Mutations of a nanobody against a Paenibacillus WYL domain-containing protein

Target, the WYL domain-containing protein: MLNFSSYIGRVVMIIYMDRTGRLSQRHIEVRSVTDTTVSAFCLAQRAPRVFLRDGILSALPAKQASVSGAVNSKKD

Starting nanobody, numbered sequentially along its chain: QVQLVESGGGSVQAGGSLRLSCAASGQTSGINVMGWFRQAPGKEREGVAALRIRSGSTYYADSVKGRFTVSLDNAKNTVYLQMNSLKPEDTALYYCAAIVYPYDSSNVLGLKIYWGQGTQVTVSA

Here is the predicted structure of the unmutated complex.
């Protein structure tokens, strides 16, 4: 299991299953983490979203070393 | 590569039970998750249940919580779906899936999902 707290400000790819059983593969920029949730910016939707940790089936750090900094650490 | 073979489908009256099995073979050491999906005619494929291999933690869709249980036999690389209190709306083709982490030392390519061919479950009123 990826430690999402170590990836705040970074992009990860997740396989996510929501409560209705929809599977999706998403690139998200991690913003904050609780015991039950990951708050992130969803790159495909270009919007913030909260993901249930139980629905994150798998996660992989994105190979985006060229993405500079944690540019989305501030809320607009 | 990974091959997935489902079994245990069939016909049952509403309120009945079935147990599905999915045996994984091939290069199974990289499987992170095994799970069950289903597709009814005219509907999109939807996730039913999943199990993370390393932690044993599970996930269930709301529509099956309390009725379905996913479990794993590590020695056989086999995941099961116990389906109780079956309803006509559970009628679907049920697919096993495995999520594998493909890794290249020079590249991280992403997660790969392998699918079985499916086993039919039919629940009559």
């Amino acid at each position: 299991m990826l430690n999402f707290s170590s990836y705040i400000g970074r992009v990860v790819m997740i396989i996510y299953m929501d409560r209705t059983g929809r599977l999706s593969q998403r690139h998200i920029e991690v913003r904050s983490v609780t015991d039950t949730t990951v708050s992130a910016f969803c790159l495909a939707q270009r919007a913030p979203r909260v993901f249930l940790r139980d629905g994150i089936l798998s996660a992989l750090p994105a190979k985006q070393a060229s993405v500079s900094g944690a540019v989305n650490s501030k809320k607009d | 590569q990974v091959q997935l073979v489902e079994s245990g489908g069939g016909s049952v009256q509403a309120g009945g039970s079935l147990r599905l099995s999915c045996a994984a073979s091939g290069q199974t050491s990289g499987i992170n998750v095994m799970g069950w999906f289903r597709q009814a005619p005219g509907k999109e494929r939807e996730g039913v249940a999943a199990l993370r291999i390393r932690s044993g933690s599970t996930y269930y869709a709301d529509s099956v919580k309390g009725r379905f249980t996913v479990s794993l036999d590590n020695a056989k690389n086999t995941v099961y779906l116990q389906m109780n209190s079956l309803k006509p709306e559970d009628t679907a083709l049920y697919y096993c899936a495995a999520i594998v982490y493909p890794y290249d030392s020079s590249n991280v390519l992403g997660l790969k999902i392998y699918w079985g061919q499916g086993t039919q479950v039919t629940v009559s009123a």

All structures and binding effects described here are computed, and none has been measured.

(1) The first round applies Arg52Met/Ile99Asn. The nanobody's Arg52, in CDR2, touches target Met1 and hydrogen-bonds to the backbone of Asp54 and Ile56; Ile99, in CDR3, grazes target Ile15 and Leu57. The variant underperforms the starting design in silico by a wide margin and has no reliable pose. Methionine cannot donate arginine's hydrogen bonds, a plausible cause, although Asn99 may contribute.

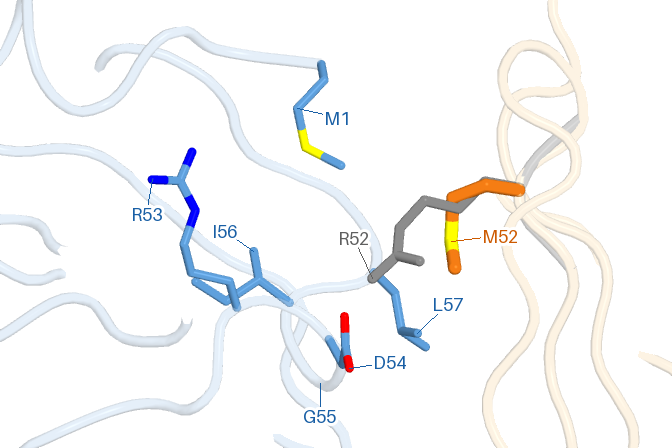
Arg52Met overlaid on the earlier pose near target Met1, Asp54 and Ile56, with the old side chain gray, the new one orange and target residues blue. Throughout, dashed lines are the polar contacts of just the one model drawn; the discussion ignores those that don't recur across predictions.

(2) Asn32Asp/Gly110Lys alters a CDR1 residue with no steady contact and a CDR3 glycine that brushes target Met13. The pair is predicted to be tolerated, without gain, and is not kept. Asp32 hydrogen-bonds to target Ser58 and Lys110 skims Gln25, apparently to little net effect.

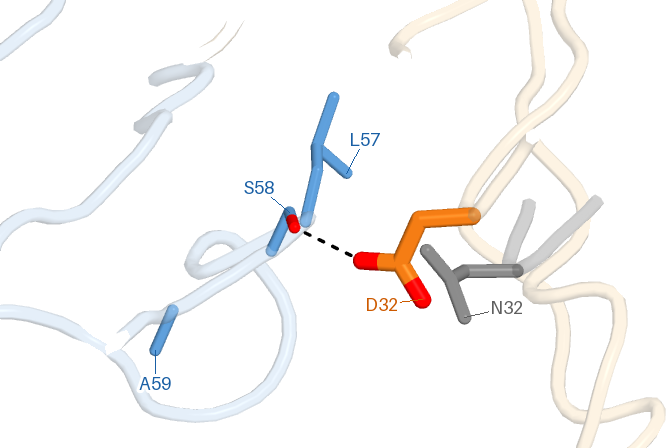
Asn32Asp beside target Leu57, Ser58 and Ala59.

(3) Asn107Gly/Val108Thr falls in CDR3, where Asn107 has no persistent partner and Val108 rests against target Lys63. Predicted binding is essentially unchanged, and the incumbent stays. Gly107 grazes target Ser66 while Thr108 loses contact, suggesting that the valine contributes little.

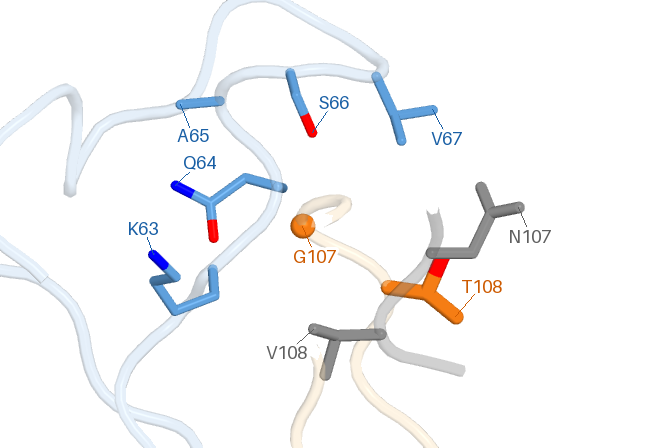
Asn107Gly/Val108Thr near target Lys63 and Ser66, with the old binder overlaid on the new pose.

(4) Val33Asp/Arg52Leu replaces the CDR1 valine lying against target Leu57 and the arginine bonded to the target backbone. This is predicted to be severely damaging. No pose is modelled with confidence. Placing a carboxylate beside leucine and removing hydrogen-bond donors could each be responsible.

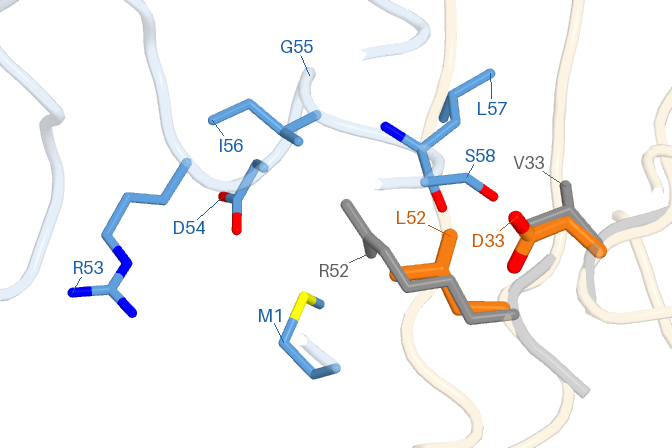
Val33Asp/Arg52Leu overlaid on the earlier pose near target Asp54, Ile56 and Leu57.

(5) In Ala50Tyr/Ser106Asp, the CDR2 alanine contacts target Leu57, whereas Ser106 in CDR3 has no stable contact. The mutations are expected to hurt binding. The pose becomes uncertain, perhaps because tyrosine is too large for the alanine's space.

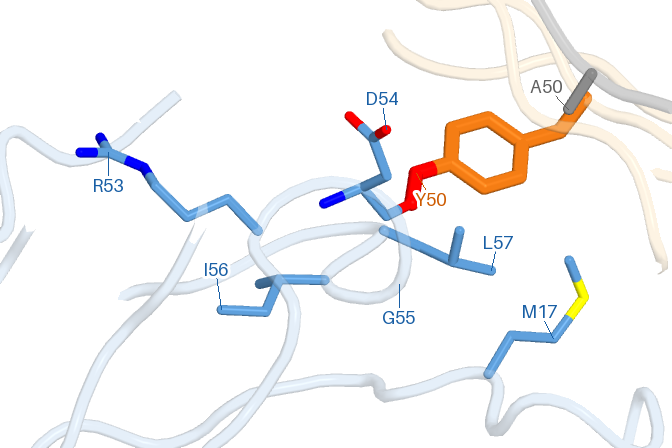
Ala50Tyr near target Met17 and Leu57.

(6) Arg52Ser/Tyr59Arg changes both the backbone-binding arginine and CDR2 Tyr59, which lies against target Met17, Asp54 and Gly55 and hydrogen-bonds to the backbone of Met17, Asp18 and Arg19. The variant underperforms in silico, again without a dependable pose. Serine is probably too short to replace Arg52, and the new arginine may not make up for it.

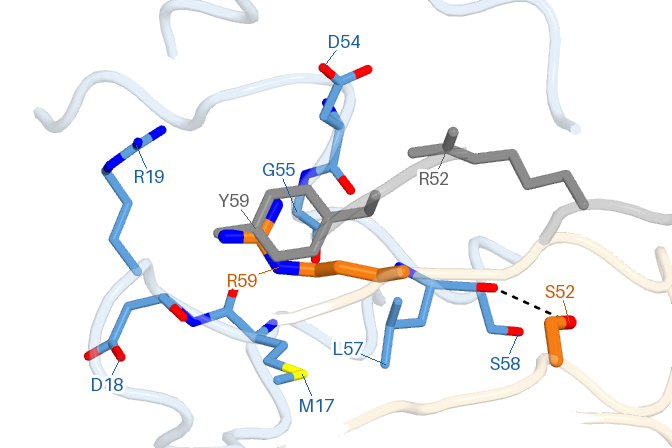
Arg52Ser/Tyr59Arg near target Met17, Asp18, Arg19 and Asp54.

(7) Tyr59Asn/Tyr101Arg replaces the same tyrosine and a CDR3 tyrosine touching target Leu60. The computed effect is about neutral, so the starting design remains the incumbent. Asn59 hydrogen-bonds to the target's Asp54 backbone, Arg101 still meets Leu60, and the nanobody's Asn32 gains a bond to Ser58. These may offset the lost Tyr59 contacts and the separation of framework Phe37 from target Met17.

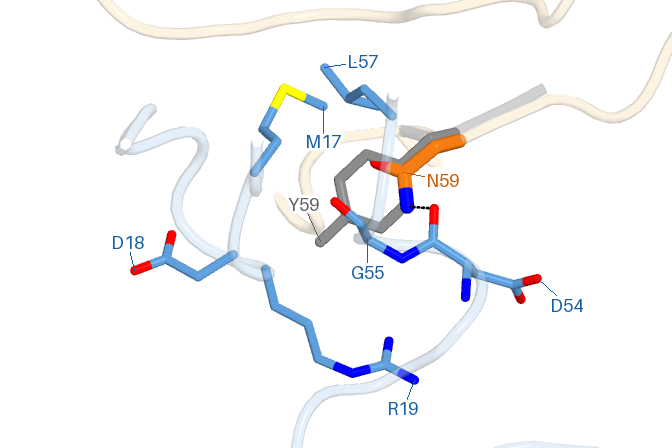
Tyr59Asn near target Met17 and Asp54.

(8) Leu109Tyr/Gly110Ile alters neighboring CDR3 residues: the leucine has no steady contact, and the glycine brushes target Met13. The pair is predicted to improve binding and is carried forward. Tyr109 lies against target Lys63, Ile110 has no lasting contact, and the nanobody's Tyr101 gains a hydrogen bond to Ser58. An aromatic ring suits lysine's aliphatic stem, though Ile110 might also help by restraining the loop.

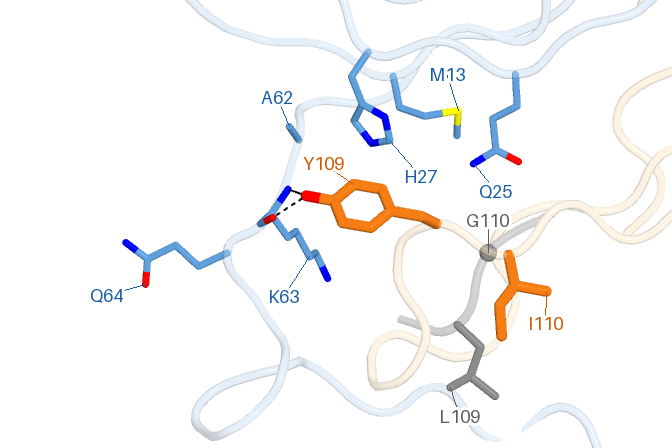
Leu109Tyr/Gly110Ile near target Met13 and Lys63, with the old binder overlaid on the new pose.

(9) Next comes Asn32Tyr/Tyr101Pro. Asn32 now grazes target Ser58, while Tyr101 hydrogen-bonds to that serine and contacts Ile15 and Leu60. The combination is predicted to impair binding. Tyr32 meets and bonds to Ser58, but Pro101 holds no contact, so the lost hydrophobic coverage probably outweighs the gain.

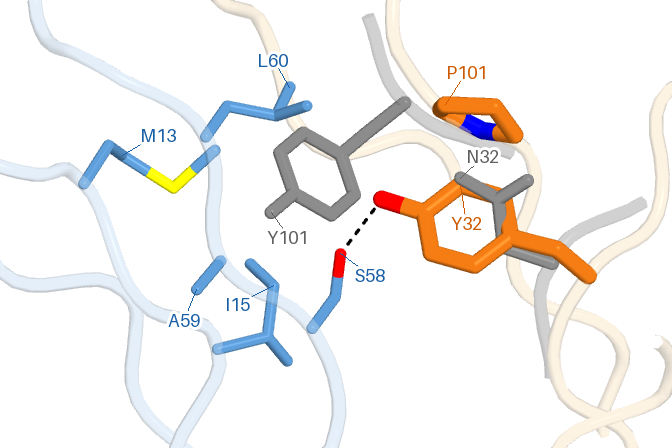
Asn32Tyr/Tyr101Pro near target Ile15, Ser58 and Leu60.

(10) Val33Met/Tyr59Val changes two neighbors of target Leu57; Tyr59 also covers Met17 and Gly55 and bonds to the backbone of Asp18 and Gly21. The variant underperforms sharply in silico. The pose shifts, Met33 only skims Leu57, Val59 retains just Met17, and the nanobody's Phe37 leaves that methionine. Poorer packing and valine's lack of a hydrogen-bonding side chain are likely causes.

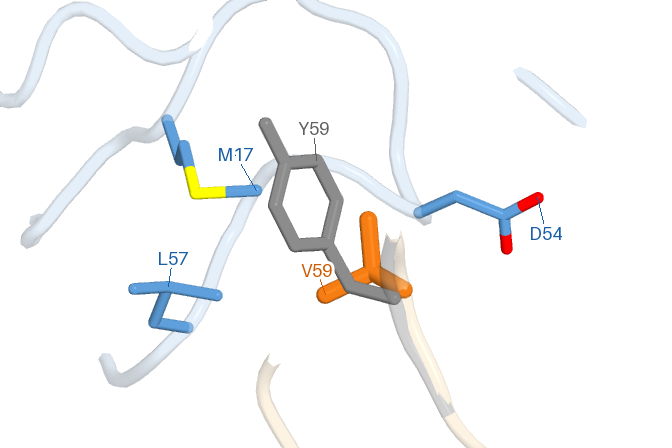
Tyr59Val near target Met17, Asp54 and Leu57, with the old binder overlaid on the new pose.

(11) Ala50Phe/Val108Thr replaces residues touching target Leu57 and Lys63, respectively. A large impairment of binding is predicted. Phe50 reaches target Met17 and Leu57, Thr108 grazes Lys74, and framework Asp62 loses its salt bridge to target Arg19. Val108Thr was tolerated in round 3, so crowding at position 50 is the likelier cause, consistent with round 5.

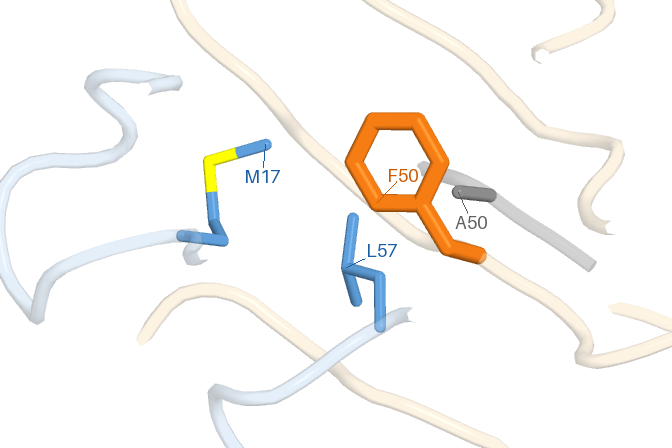
Ala50Phe beside target Met17 and Leu57.

(12) For Asn32Ser/Arg52Lys, the asparagine lightly touches target Ser58; the arginine contacts Met1 and Leu57 and bonds to the Asp54 and Ile56 backbone. The pair is predicted to be advantageous and enters the incumbent. Ser32 still grazes Ser58, while Lys52 keeps Leu57 and bonds to the backbone of Arg53, Asp54 and Ile56. Its ammonium group plausibly suits the carbonyls at the end of this short target helix. In CDR3, Asp104 gains a salt bridge to target Lys63 and Tyr109 bonds to the Pro61 backbone, although Tyr101 releases Ser58.

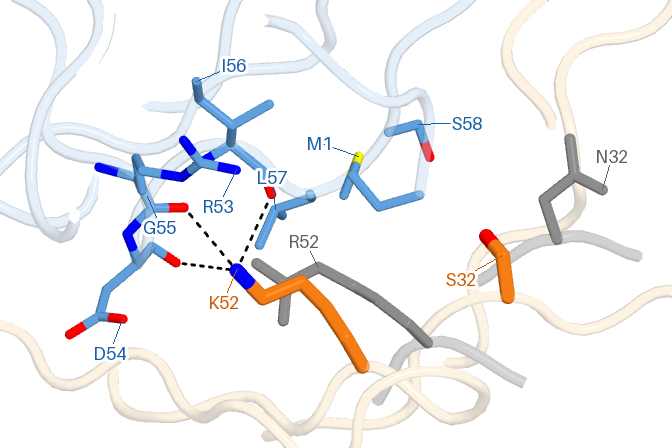
Asn32Ser/Arg52Lys near target Arg53, Asp54, Ile56 and Ser58.

(13) Ser32Thr/Thr58Gly alters residues that only brush target Ser58 and Asp54, respectively. Together they are expected to hurt. Thr32 remains marginal and Gly58 has no steady contact, but the pose moves, separating the nanobody's Phe37 from Met17 and Asp104 from Lys63. The local contacts do not explain this; glycine may loosen CDR2.

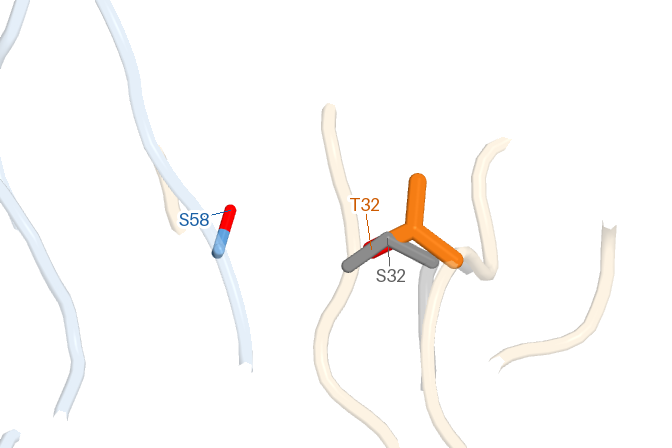
Ser32Thr beside target Ser58, with the old binder overlaid on the new pose.

(14) Ser32Leu/Tyr59Thr pairs that peripheral serine with the tyrosine, which now covers target Met17, Asp18 and Asp54 and bonds to the Asp18 and Gly21 backbone. The result is predicted to be highly damaging. Leu32 just reaches Ser58, and Thr59 contacts Met17 and Asp54 without the hydrogen bonds, presumably being too short. The pose shifts, and the nanobody's Phe37, Lys52 and Asp104 also lose interactions.

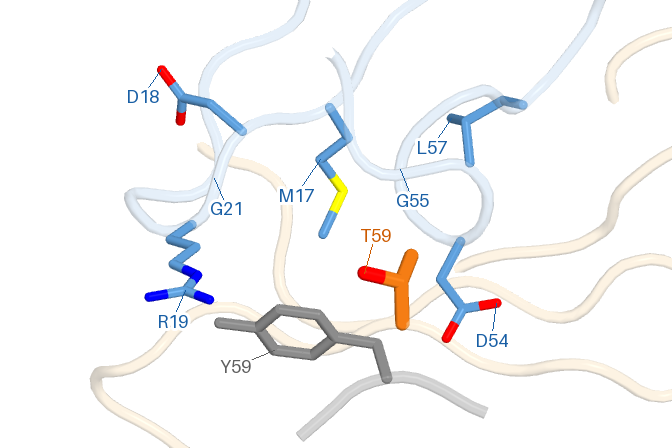
Tyr59Thr near target Met17, Asp18, Gly21 and Asp54.

(15) Arg54His/Asn107Gly changes the nanobody's own Arg54, a CDR2 residue without steady contact, and an asparagine grazing target Lys63 and Lys74. The variant outperforms the incumbent in silico and replaces it. His54 has no stable partner and Gly107 only skims Lys63, so the contacts leave the gain unexplained.

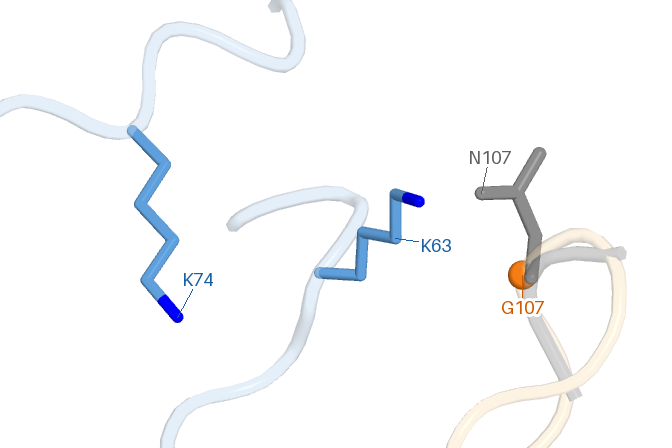
Asn107Gly near target Lys63 and Lys74.

(16) Tyr59Gln/Tyr109Leu removes the tyrosine bonded to the target's Asp18 and Gly21 backbone, along with the one that now covers Met13 and Leu60 and bonds to Pro61. This is expected to hurt considerably. In a shifted pose, Gln59 bonds to the target's Met17 backbone, Leu109 moves to Gln64 and Ser66, and the nanobody's Pro102 leaves Met13. The new contacts apparently cannot replace those of the rings.

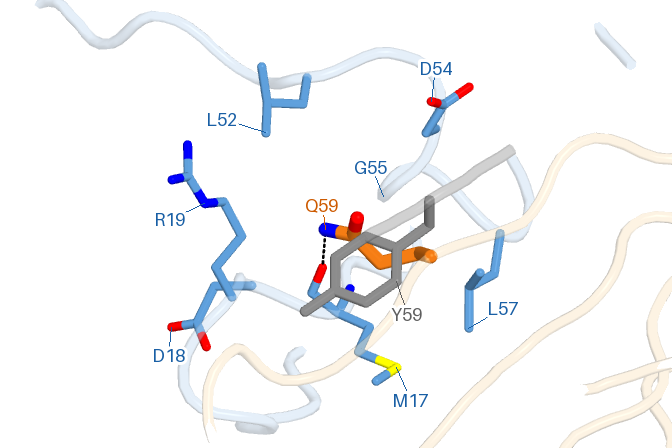
Tyr59Gln near target Met17, Asp18 and Asp54.

(17) Tyr59Gln/Pro102Val combines the same CDR2 mutation with replacement of a CDR3 proline resting against target Met13, Ser58 and Leu60. Binding is predicted to be strongly impaired. The pose changes, Gln59 again bonds to the Met17 backbone, Val102 has no lasting contact, and Tyr109 loses target Met13 and Pro61. Proline's rigidity may help position this loop.

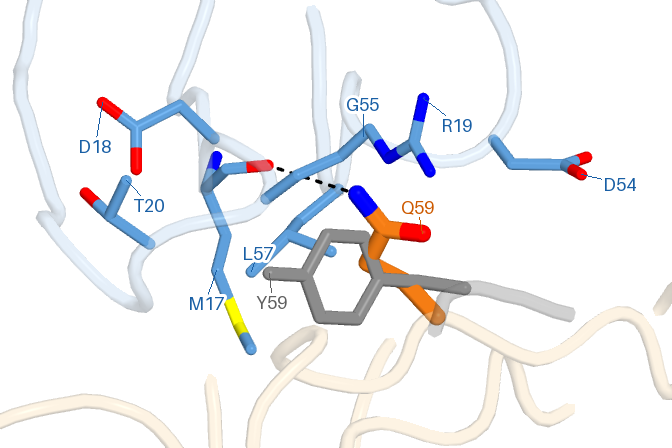
Tyr59Gln near target Met17, Arg19 and Asp54.

(18) Pro102Val/Tyr109Leu replaces both CDR3 residues covering target Met13 and Leu60. It underperforms in silico, though less severely than the two Tyr59Gln variants. Val102 disengages, Leu109 keeps only Leu60, and the shifted pose loses the salt bridge to target Lys63. The comparison suggests that this hydrophobic patch matters and that Tyr59Gln is the costliest of these three mutations, although none is tested alone.

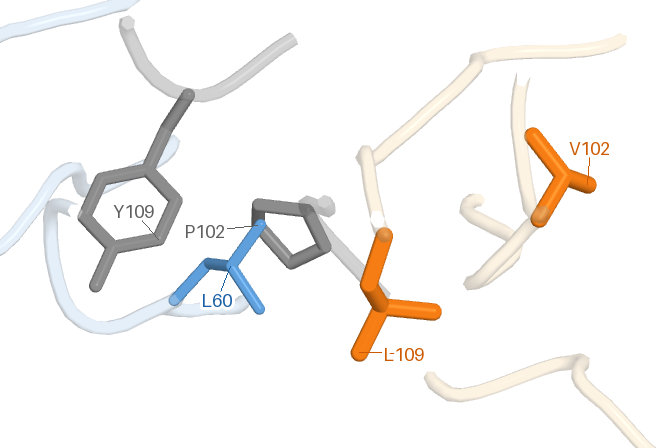
Pro102Val/Tyr109Leu near target Leu60, with the old binder overlaid on the new pose.

The best design is the round 15 incumbent, carrying Asn32Ser/Arg52Lys/Arg54His/Asn107Gly/Leu109Tyr/Gly110Ile. It far outperforms the starting nanobody in silico and has a confidently modelled interface.

Final sequence: QVQLVESGGGSVQAGGSLRLSCAASGQTSGISVMGWFRQAPGKEREGVAALKIHSGSTYYADSVKGRFTVSLDNAKNTVYLQMNSLKPEDTALYYCAAIVYPYDSSGVYILKIYWGQGTQVTVSA

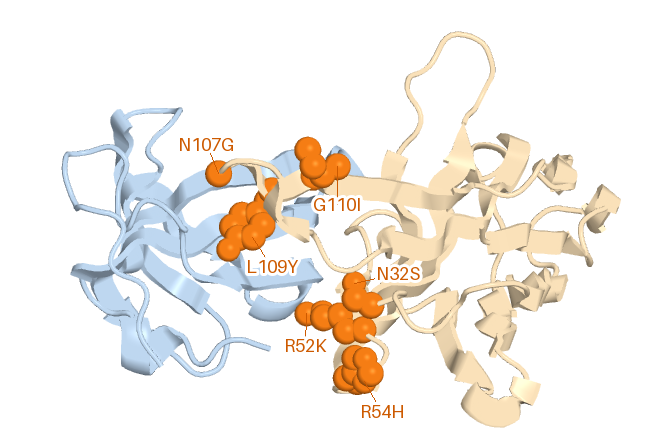
The final complex, with the target pale blue, the nanobody pale orange and side chains that differ from the start as orange spheres.

Against this target, the predictions favor a binder that covers the hydrophobic strand residues and hydrogen-bonds to the adjoining backbone. Position 52 is best served by a long, positively charged donor, with lysine preferred, facing the backbone of target Arg53, Asp54 and Ile56. Tyrosine at 59 covers target Met17 while bonding to Asp18 and Gly21; only asparagine, in one early pairing, is tolerated in its place. The framework supports this region, with Phe37 against target Met17, Gly47 bonded to Gly21 and Asp62 paired with Arg19. Near target Leu57, the compact Val33 and Ala50 are favored. In CDR3, Pro102 and Tyr109 cover target Met13 and Leu60, Leu111 meets Ile15, and Asp104 complements Lys63.

With the caveat that every mutation is tested in a pair, the predictions argue against uncharged residues at 52, aromatic bulk at 50, aspartate or methionine at 33, most replacements of Tyr59, proline at 101, and loss of Pro102 or Tyr109.